Designing a minibinder against a pentapeptide repeat-containing protein

How do you grip a helical surface where flexible methionines and flat phenylalanine rings lie among polar side chains? A binder has to fit the greasy parts while paying for any water it strips from the polar ones. That is the problem posed by our target, a pentapeptide repeat-containing protein.

The target sequence is: MNKNISNMYRNTTVDLDGQYFEKCIFQNCTIRFSGNDLFSLVGCKFESCKWSLDGPAANTIQFLRLMYKDMGDFGKQMVEATFENIKK

Our starting minibinder, 92 residues long, is: GKVLRIIVEARARGGRLNPELNVFLNGRLILHMAIDLKGGPLSKEEIYEKALQLALFTAKFRRSFDPSLGDVAELKVRKGEDSAIVTAILRS

Here is the predicted structure of the unmutated complex.
Amino acid sequence: MNKNISNMYRNTTVDLDGQYFEKCIFQNCTIRFSGNDLFSLVGCKFESCKWSLDGPAANTIQFLRLMYKDMGDFGKQMVEATFENIKK
Amino acid sequence: GKVLRIIVEARARGGRLNPELNVFLNGRLILHMAIDLKGGPLSKEEIYEKALQLALFTAKFRRSFDPSLGDVAELKVRKGEDSAIVTAILRS
């Protein structure tokens, strides 16, 4: 896991996969997660950032989206229950 | 070639339904989803229909994602008193 300590990121896209960030500051960044590897964020600050998914992570969201739209009430129940489990 | 195996087990107890989806590509687990739904009493037919719906949806999704996969080549259903297991197999 690549380590990034006390860095400043501004106006850029930062990929989280396989990265360790500690005491980093992200200003006006797009924070991207693909789901190909884990990451760590320890003591970081985020200011005016957007979060983005792509790759396998985006495919997972698309799976849920299509389930919600295309499986009638059962699909909606499945998706809603998934997010209720996340809240537990 | 690729062999995609979709297994849905749906179990009903106490007015709840627990669908569990496992998808294997050439024997490797690539997707696991287990959900606990509230819904009141379900008939044997309803349990089977929901398990089938999820299996066929999953097949359709995988084919849209990987067009080399053919349509469902094998479909097996096993119904129990309060459960159903649906297995769908797709091949490239």

The binder faces the target mainly with its third strand and first helix. Every structure and effect here comes from a computed prediction of the interface, not from measurement. We compare each mutant with the parent sequence, meaning the best design so far.

We begin with M33→F, on the binder's third strand, where methionine touches target M67 and M78. Owing to this edit, the complex is predicted to strengthen, and the mutant becomes the parent sequence. The ring keeps those partners and adds target F63, so it probably covers more of the hydrophobic surface. Nearby, the backbone of binder K38 gains a hydrogen bond to target Q77.

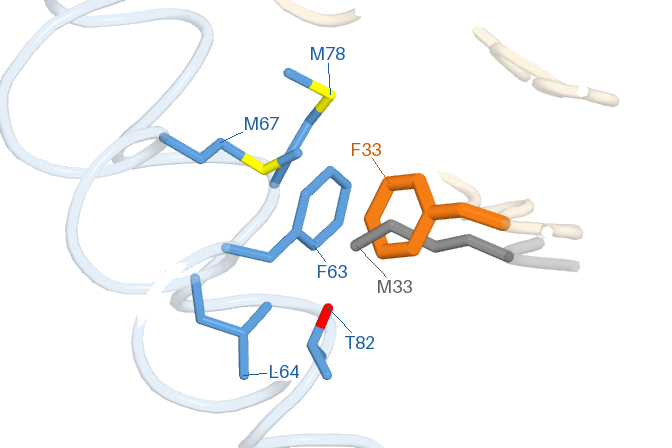
M33→F beside target F63, M67 and M78, with the old side chain gray, the new one orange and target residues blue. The close-ups each come from a single predicted structure, whose polar contacts are dashed; the text counts only contacts that most of the models share.

Next is F33→N + K50→M. The ring sits against target F63, M67 and M78, and the lysine, on the binder's first helix, against target F74. With these edits, the modelled complex seems far more loosely bound, so we drop them. No reliable arrangement emerges, leaving no contacts to inspect. A small polar amide plausibly suits this greasy patch poorly, but either edit could be responsible.

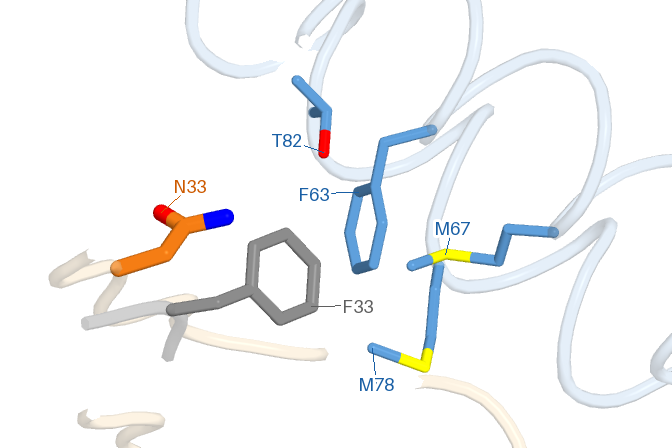
F33→N with target F63, M67, M78 and T82.

Along the third strand, I35→W replaces an isoleucine touching target M78, A81 and T82. In this model, the edit appears to leave the binder better at binding, and we keep it. Tryptophan lies against target M67 and M78 and hydrogen-bonds to T82 and the M78 backbone. Its broad ring and NH group seem to serve both sides of the site's chemistry. Binder F33 meanwhile trades the methionines for target L64.

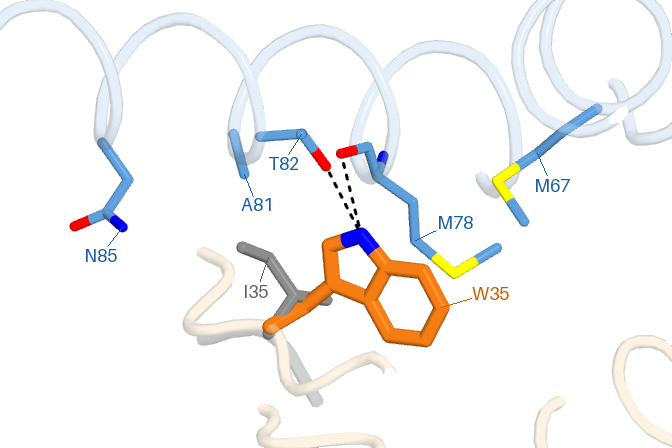
I35→W with target M67, M78, A81 and T82.

F33→R changes that ring, now resting on target F63 and L64. When it is introduced into the parent sequence, predicted binding declines, so phenylalanine stays. Arginine hydrogen-bonds to target T82, but binder L21 and L31 lose touch with target F63. The new bond apparently cannot repay the lost packing and the cost of a charge in oily surroundings.

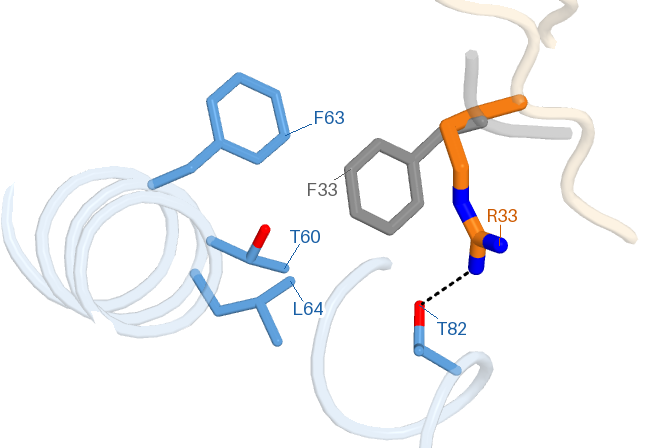
F33→R with target F63, L64 and T82.

Now consider F33→W + F61→A. Binder F33 touches target F63 and L64, while F61, on the first helix, touches target Q62, F63 and L66. Against the target, this mutant is predicted to perform worse than the parent sequence, and we set it aside. Tryptophan adds target T60, but alanine retains only F63. Losing the helix's ring may outweigh any gain, though we cannot separate the edits.

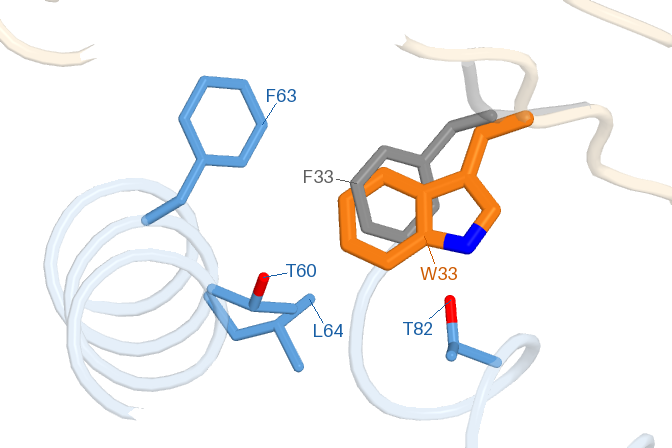
F33→W with target T60, F63 and L64.

L31→I + W35→M alters the third strand, where leucine touches target F63 and tryptophan engages target M67, M78 and T82. Here's the takeaway: predicted binding deteriorates sharply, and neither edit is kept. Isoleucine makes no lasting contact, and methionine touches target A81 and T82 without the tryptophan's hydrogen bonds. Both losses could contribute.

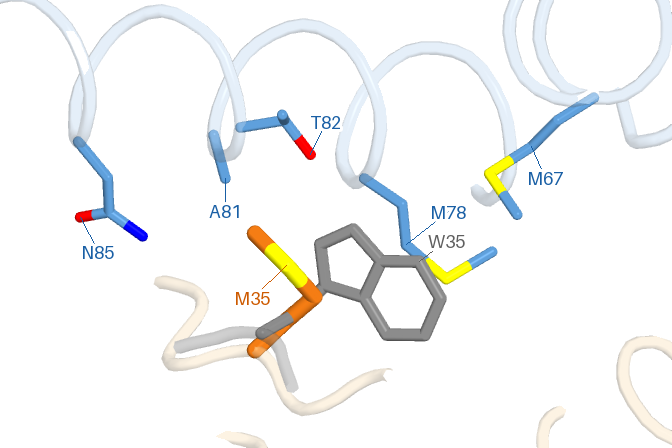
W35→M with target M67, M78, A81 and T82.

In L31→F + F33→M, both outgoing residues touch target F63, and the phenylalanine also meets L64. Owing to this pair, the modelled complex strengthens, giving us a new parent sequence. Binder F31 and M33 keep those same partners, so the contacts alone don't explain the gain. Perhaps, with W35 in place, a ring at 31 and a flexible chain at 33 fit together better.

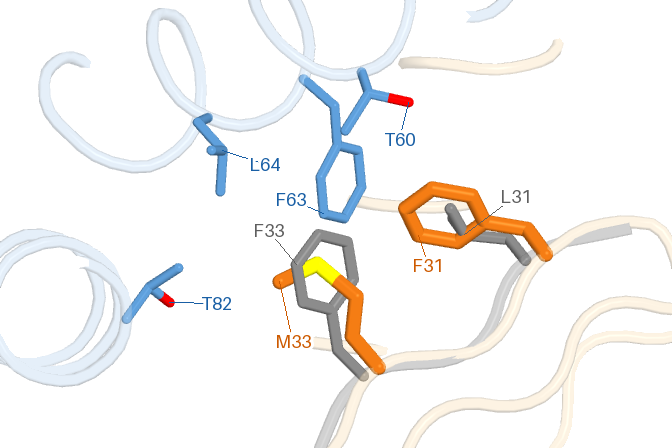
L31→F + F33→M with target T60, F63, L64 and T82.

K50→I changes only the helix lysine that lies against target F74. With this edit, the predicted complex seems much more loosely bound, and lysine stays. Isoleucine still touches F74, while binder K38 loses its backbone hydrogen bond to target Q77. A short, branched side chain may shift this edge of the interface, although the contacts hardly account for so large a drop.

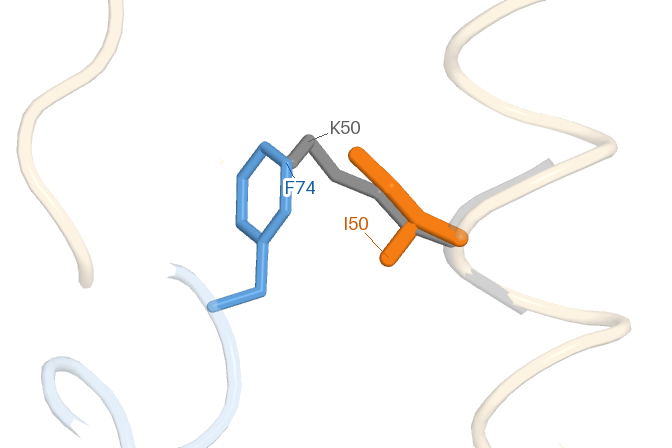
K50→I with target F74.

On the third strand, L37→Q + K38→F replaces a leucine nestled against target F74, Q77 and M78, and the lysine whose backbone bonds to Q77. In this model, the pair appears to leave the binder far worse at binding, so we discard it. Glutamine finds no stable partner, while phenylalanine takes up the leucine's contacts and adds target A81. This suggests a local rearrangement in which the ring is a poor substitute for the original fit.

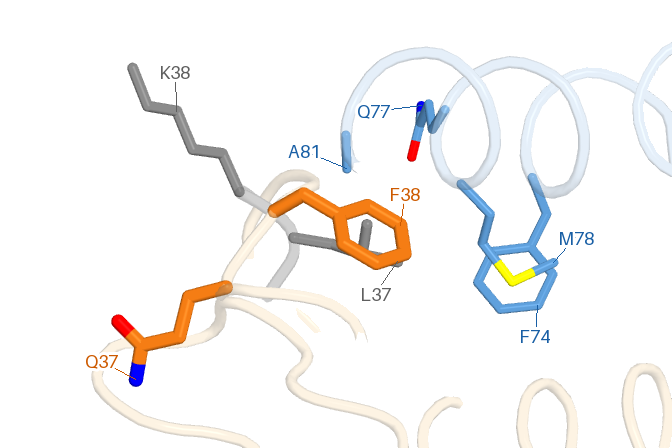
L37→Q + K38→F with target F74, Q77, M78 and A81.

Next comes F31→Y + L54→Q. The phenylalanine touches target F63, and the leucine, on the first helix, touches target M71 and M78. When these edits enter the parent sequence, computed binding declines steeply, and both are rejected. Tyrosine keeps F63, but glutamine holds only M71. An amide between methionines is a likely cost, though the added hydroxyl may also matter.

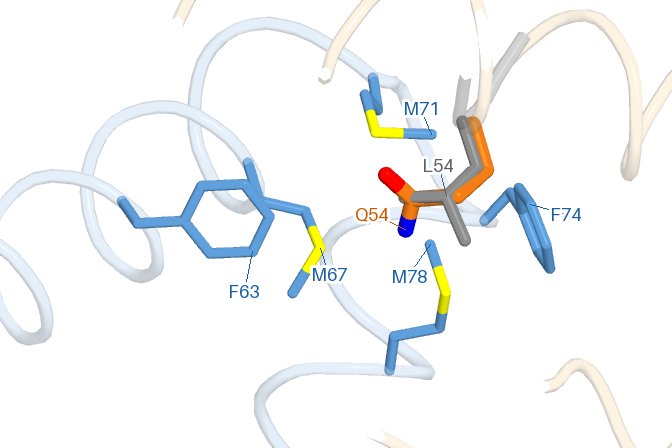
L54→Q with target M67, M71, F74 and M78.

One helical turn along, T58→V changes a threonine that touches target F63. Against the target, the mutant is expected to perform worse than the parent sequence, so threonine remains. Valine still meets F63, but binder L21 and M33 lose that ring, and M33 also loses target L64. Swapping a hydroxyl for a methyl seems to disturb the neighbours' packing.

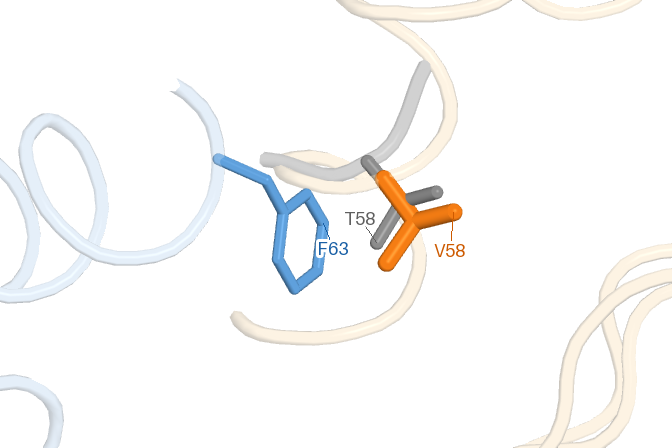
T58→V with target F63.

Also on the helix, we have Q53→S + F65→L. Glutamine touches target M71 and hydrogen-bonds to its backbone, while phenylalanine only grazes target N59. The takeaway here is that predicted binding improves, and both edits carry forward. Serine gives up the hydrogen bond and just brushes target M71 and F74. Leucine settles against N59, and binder M33 reaches target T82. The helix may sit more comfortably, but neither edit can take sole credit.

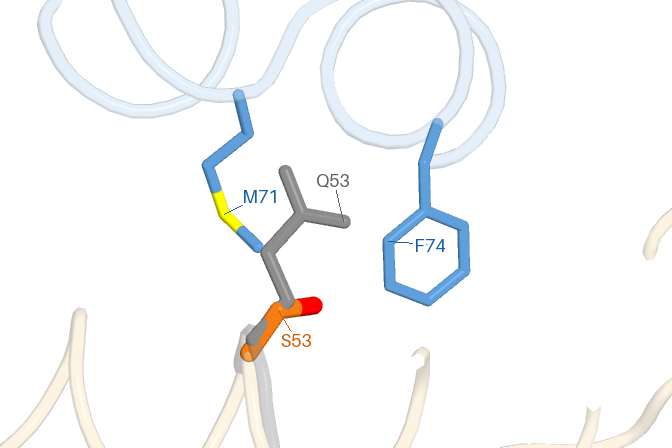
Q53→S with target M71 and F74.

N22→S + L75→V changes residues on the binder's second and fourth strands, neither in sustained contact with the target. After these edits, the modelled complex holds together about as well as before, and we retain the parent sequence. The replacements also make no lasting contact, which probably explains the indifference.

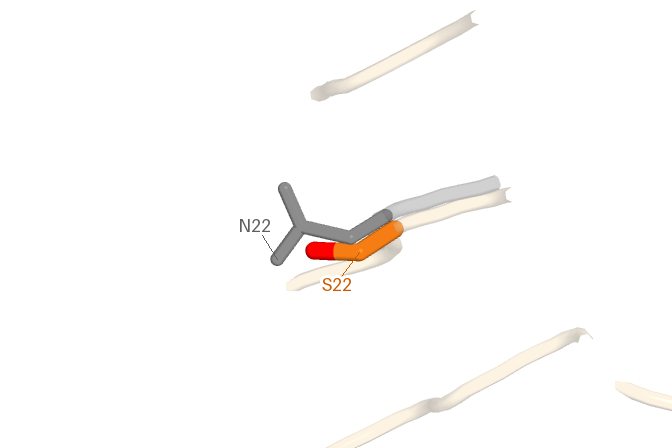
N22→S, with no target residue near enough to be drawn.

Back on the helix, F57→I replaces a ring spanning target F63, L66, M67 and M71. With this edit, the computed complex seems more loosely bound, so we keep the ring. Isoleucine touches target L66, D70 and M71 but misses F63 and M67. Binder K60 gains a salt bridge to target D70, apparently too little to make up for the shorter reach.

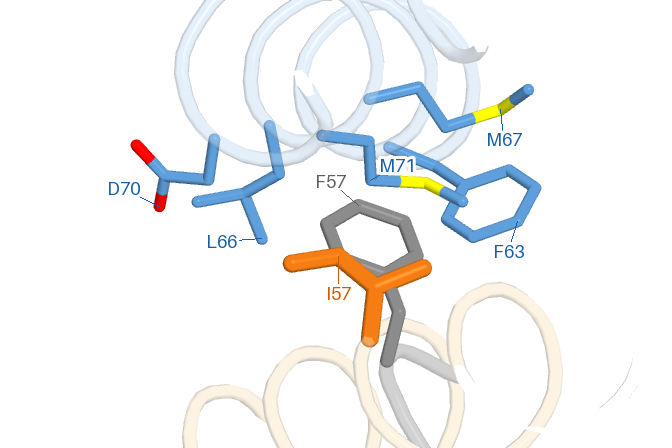
F57→I with target F63, L66, M67, D70 and M71.

F57→M + L65→Q changes the same ring, along with the leucine resting on target N59. In this model, the edits appear to leave the binder worse at binding, and we pass them over. Methionine preserves the ring's contacts except target L66, glutamine hydrogen-bonds to N59, and the salt bridge to D70 appears again. Added polar contacts seem not to replace lost packing, though each edit's share is unknown.

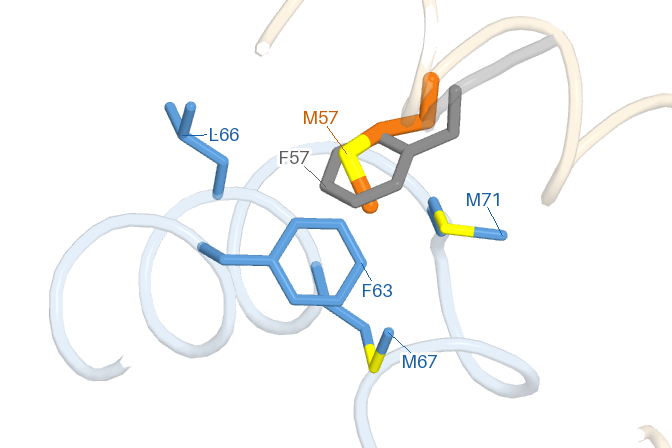
F57→M with target F63, L66, M67 and M71.

Now take W35→N + K50→F. Tryptophan covers target M67 and M78 and bonds to T82 and the M78 backbone, while lysine touches target F74. When the pair is introduced, predicted binding declines, and the parent sequence stands. Asparagine preserves the hydrogen bonds but exchanges target M67 for A81, and phenylalanine touches target F74 and M78. Tryptophan's broad surface may matter beyond its hydrogen bonding, or losing the lysine may be the cost.

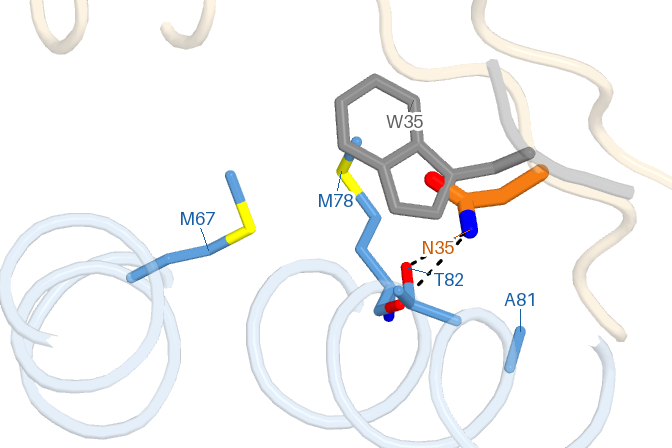
W35→N with target M67, M78, A81 and T82.

L54→R changes only the helix leucine that lies against target M71 and M78. Against the target, this mutant is predicted to do far worse than the parent sequence, so leucine stays. The prediction settles on no dependable arrangement of the two chains. As with glutamine here, a water-loving group probably fits badly among the methionines, and arginine brings bulk and a charge as well.

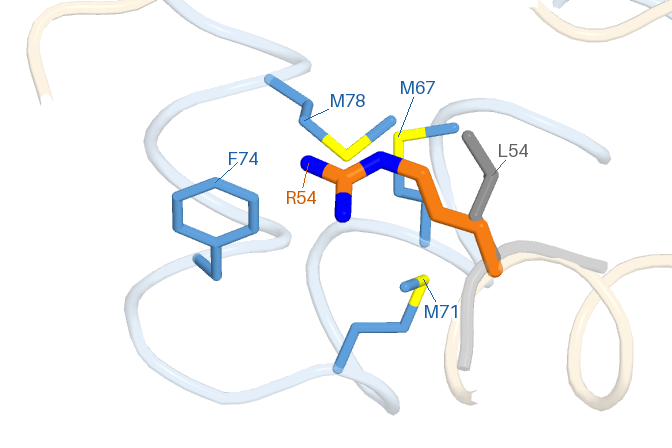
L54→R with target M67, M71, F74 and M78.

L17→W + L65→N replaces a second-strand leucine that skims target F74 and the helix leucine on target N59. Here's the takeaway for this pair: predicted binding deteriorates, and we leave it behind. Tryptophan makes fuller contact with F74, while asparagine lets go of N59. That lost packing may be responsible, but the bulky new ring could carry its own penalty.

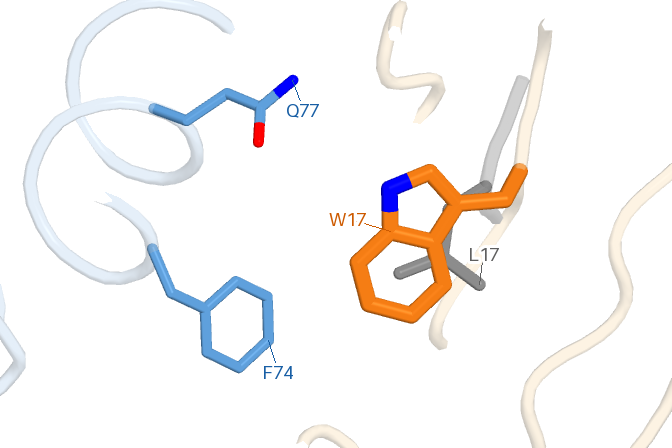
L17→W with target F74 and Q77.

The best design overall carries L31→F + I35→W + Q53→S + F65→L, with position 33 back at its original methionine. It is predicted to bind far better than the start, and its interface is modelled with confidence.

Its sequence is: GKVLRIIVEARARGGRLNPELNVFLNGRLIFHMAWDLKGGPLSKEEIYEKALSLALFTAKFRRSLDPSLGDVAELKVRKGEDSAIVTAILRS

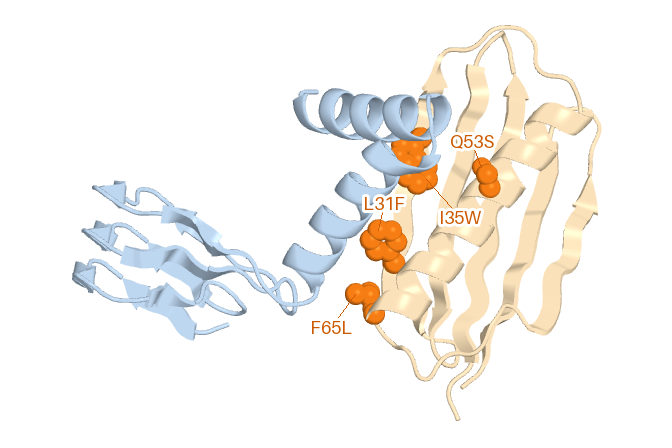
The whole final complex, with the target pale blue, the binder pale orange and the side chains that differ from the start as orange spheres.

So what does this target want from a binder? The predictions favor a well-fitted hydrophobic cover over target F63, L66, M67, M71, F74 and M78. On the binder's third strand, that means a ring at 31 paired with methionine at 33, tryptophan at 35 for both packing and hydrogen bonding, and leucine at 37, beside the backbone bond from K38 to target Q77. On the first helix, they favor leucine at 54 and phenylalanines at 57 and 61, with a small serine at 53 and leucine at 65 taken as a pair.

The predictions disfavor charge at binder positions 33 and 54, and mutants that put amides into the greasy patch or shrink the helix's rings also fare worse. A new hydrogen bond or salt bridge does not appear to repay lost packing there. Yet greasier is not always better, since lysine at 50 beats isoleucine and threonine at 58 beats valine. In the model, a hydrophobic side chain seems to help only where its shape lets the neighbouring contacts fit too.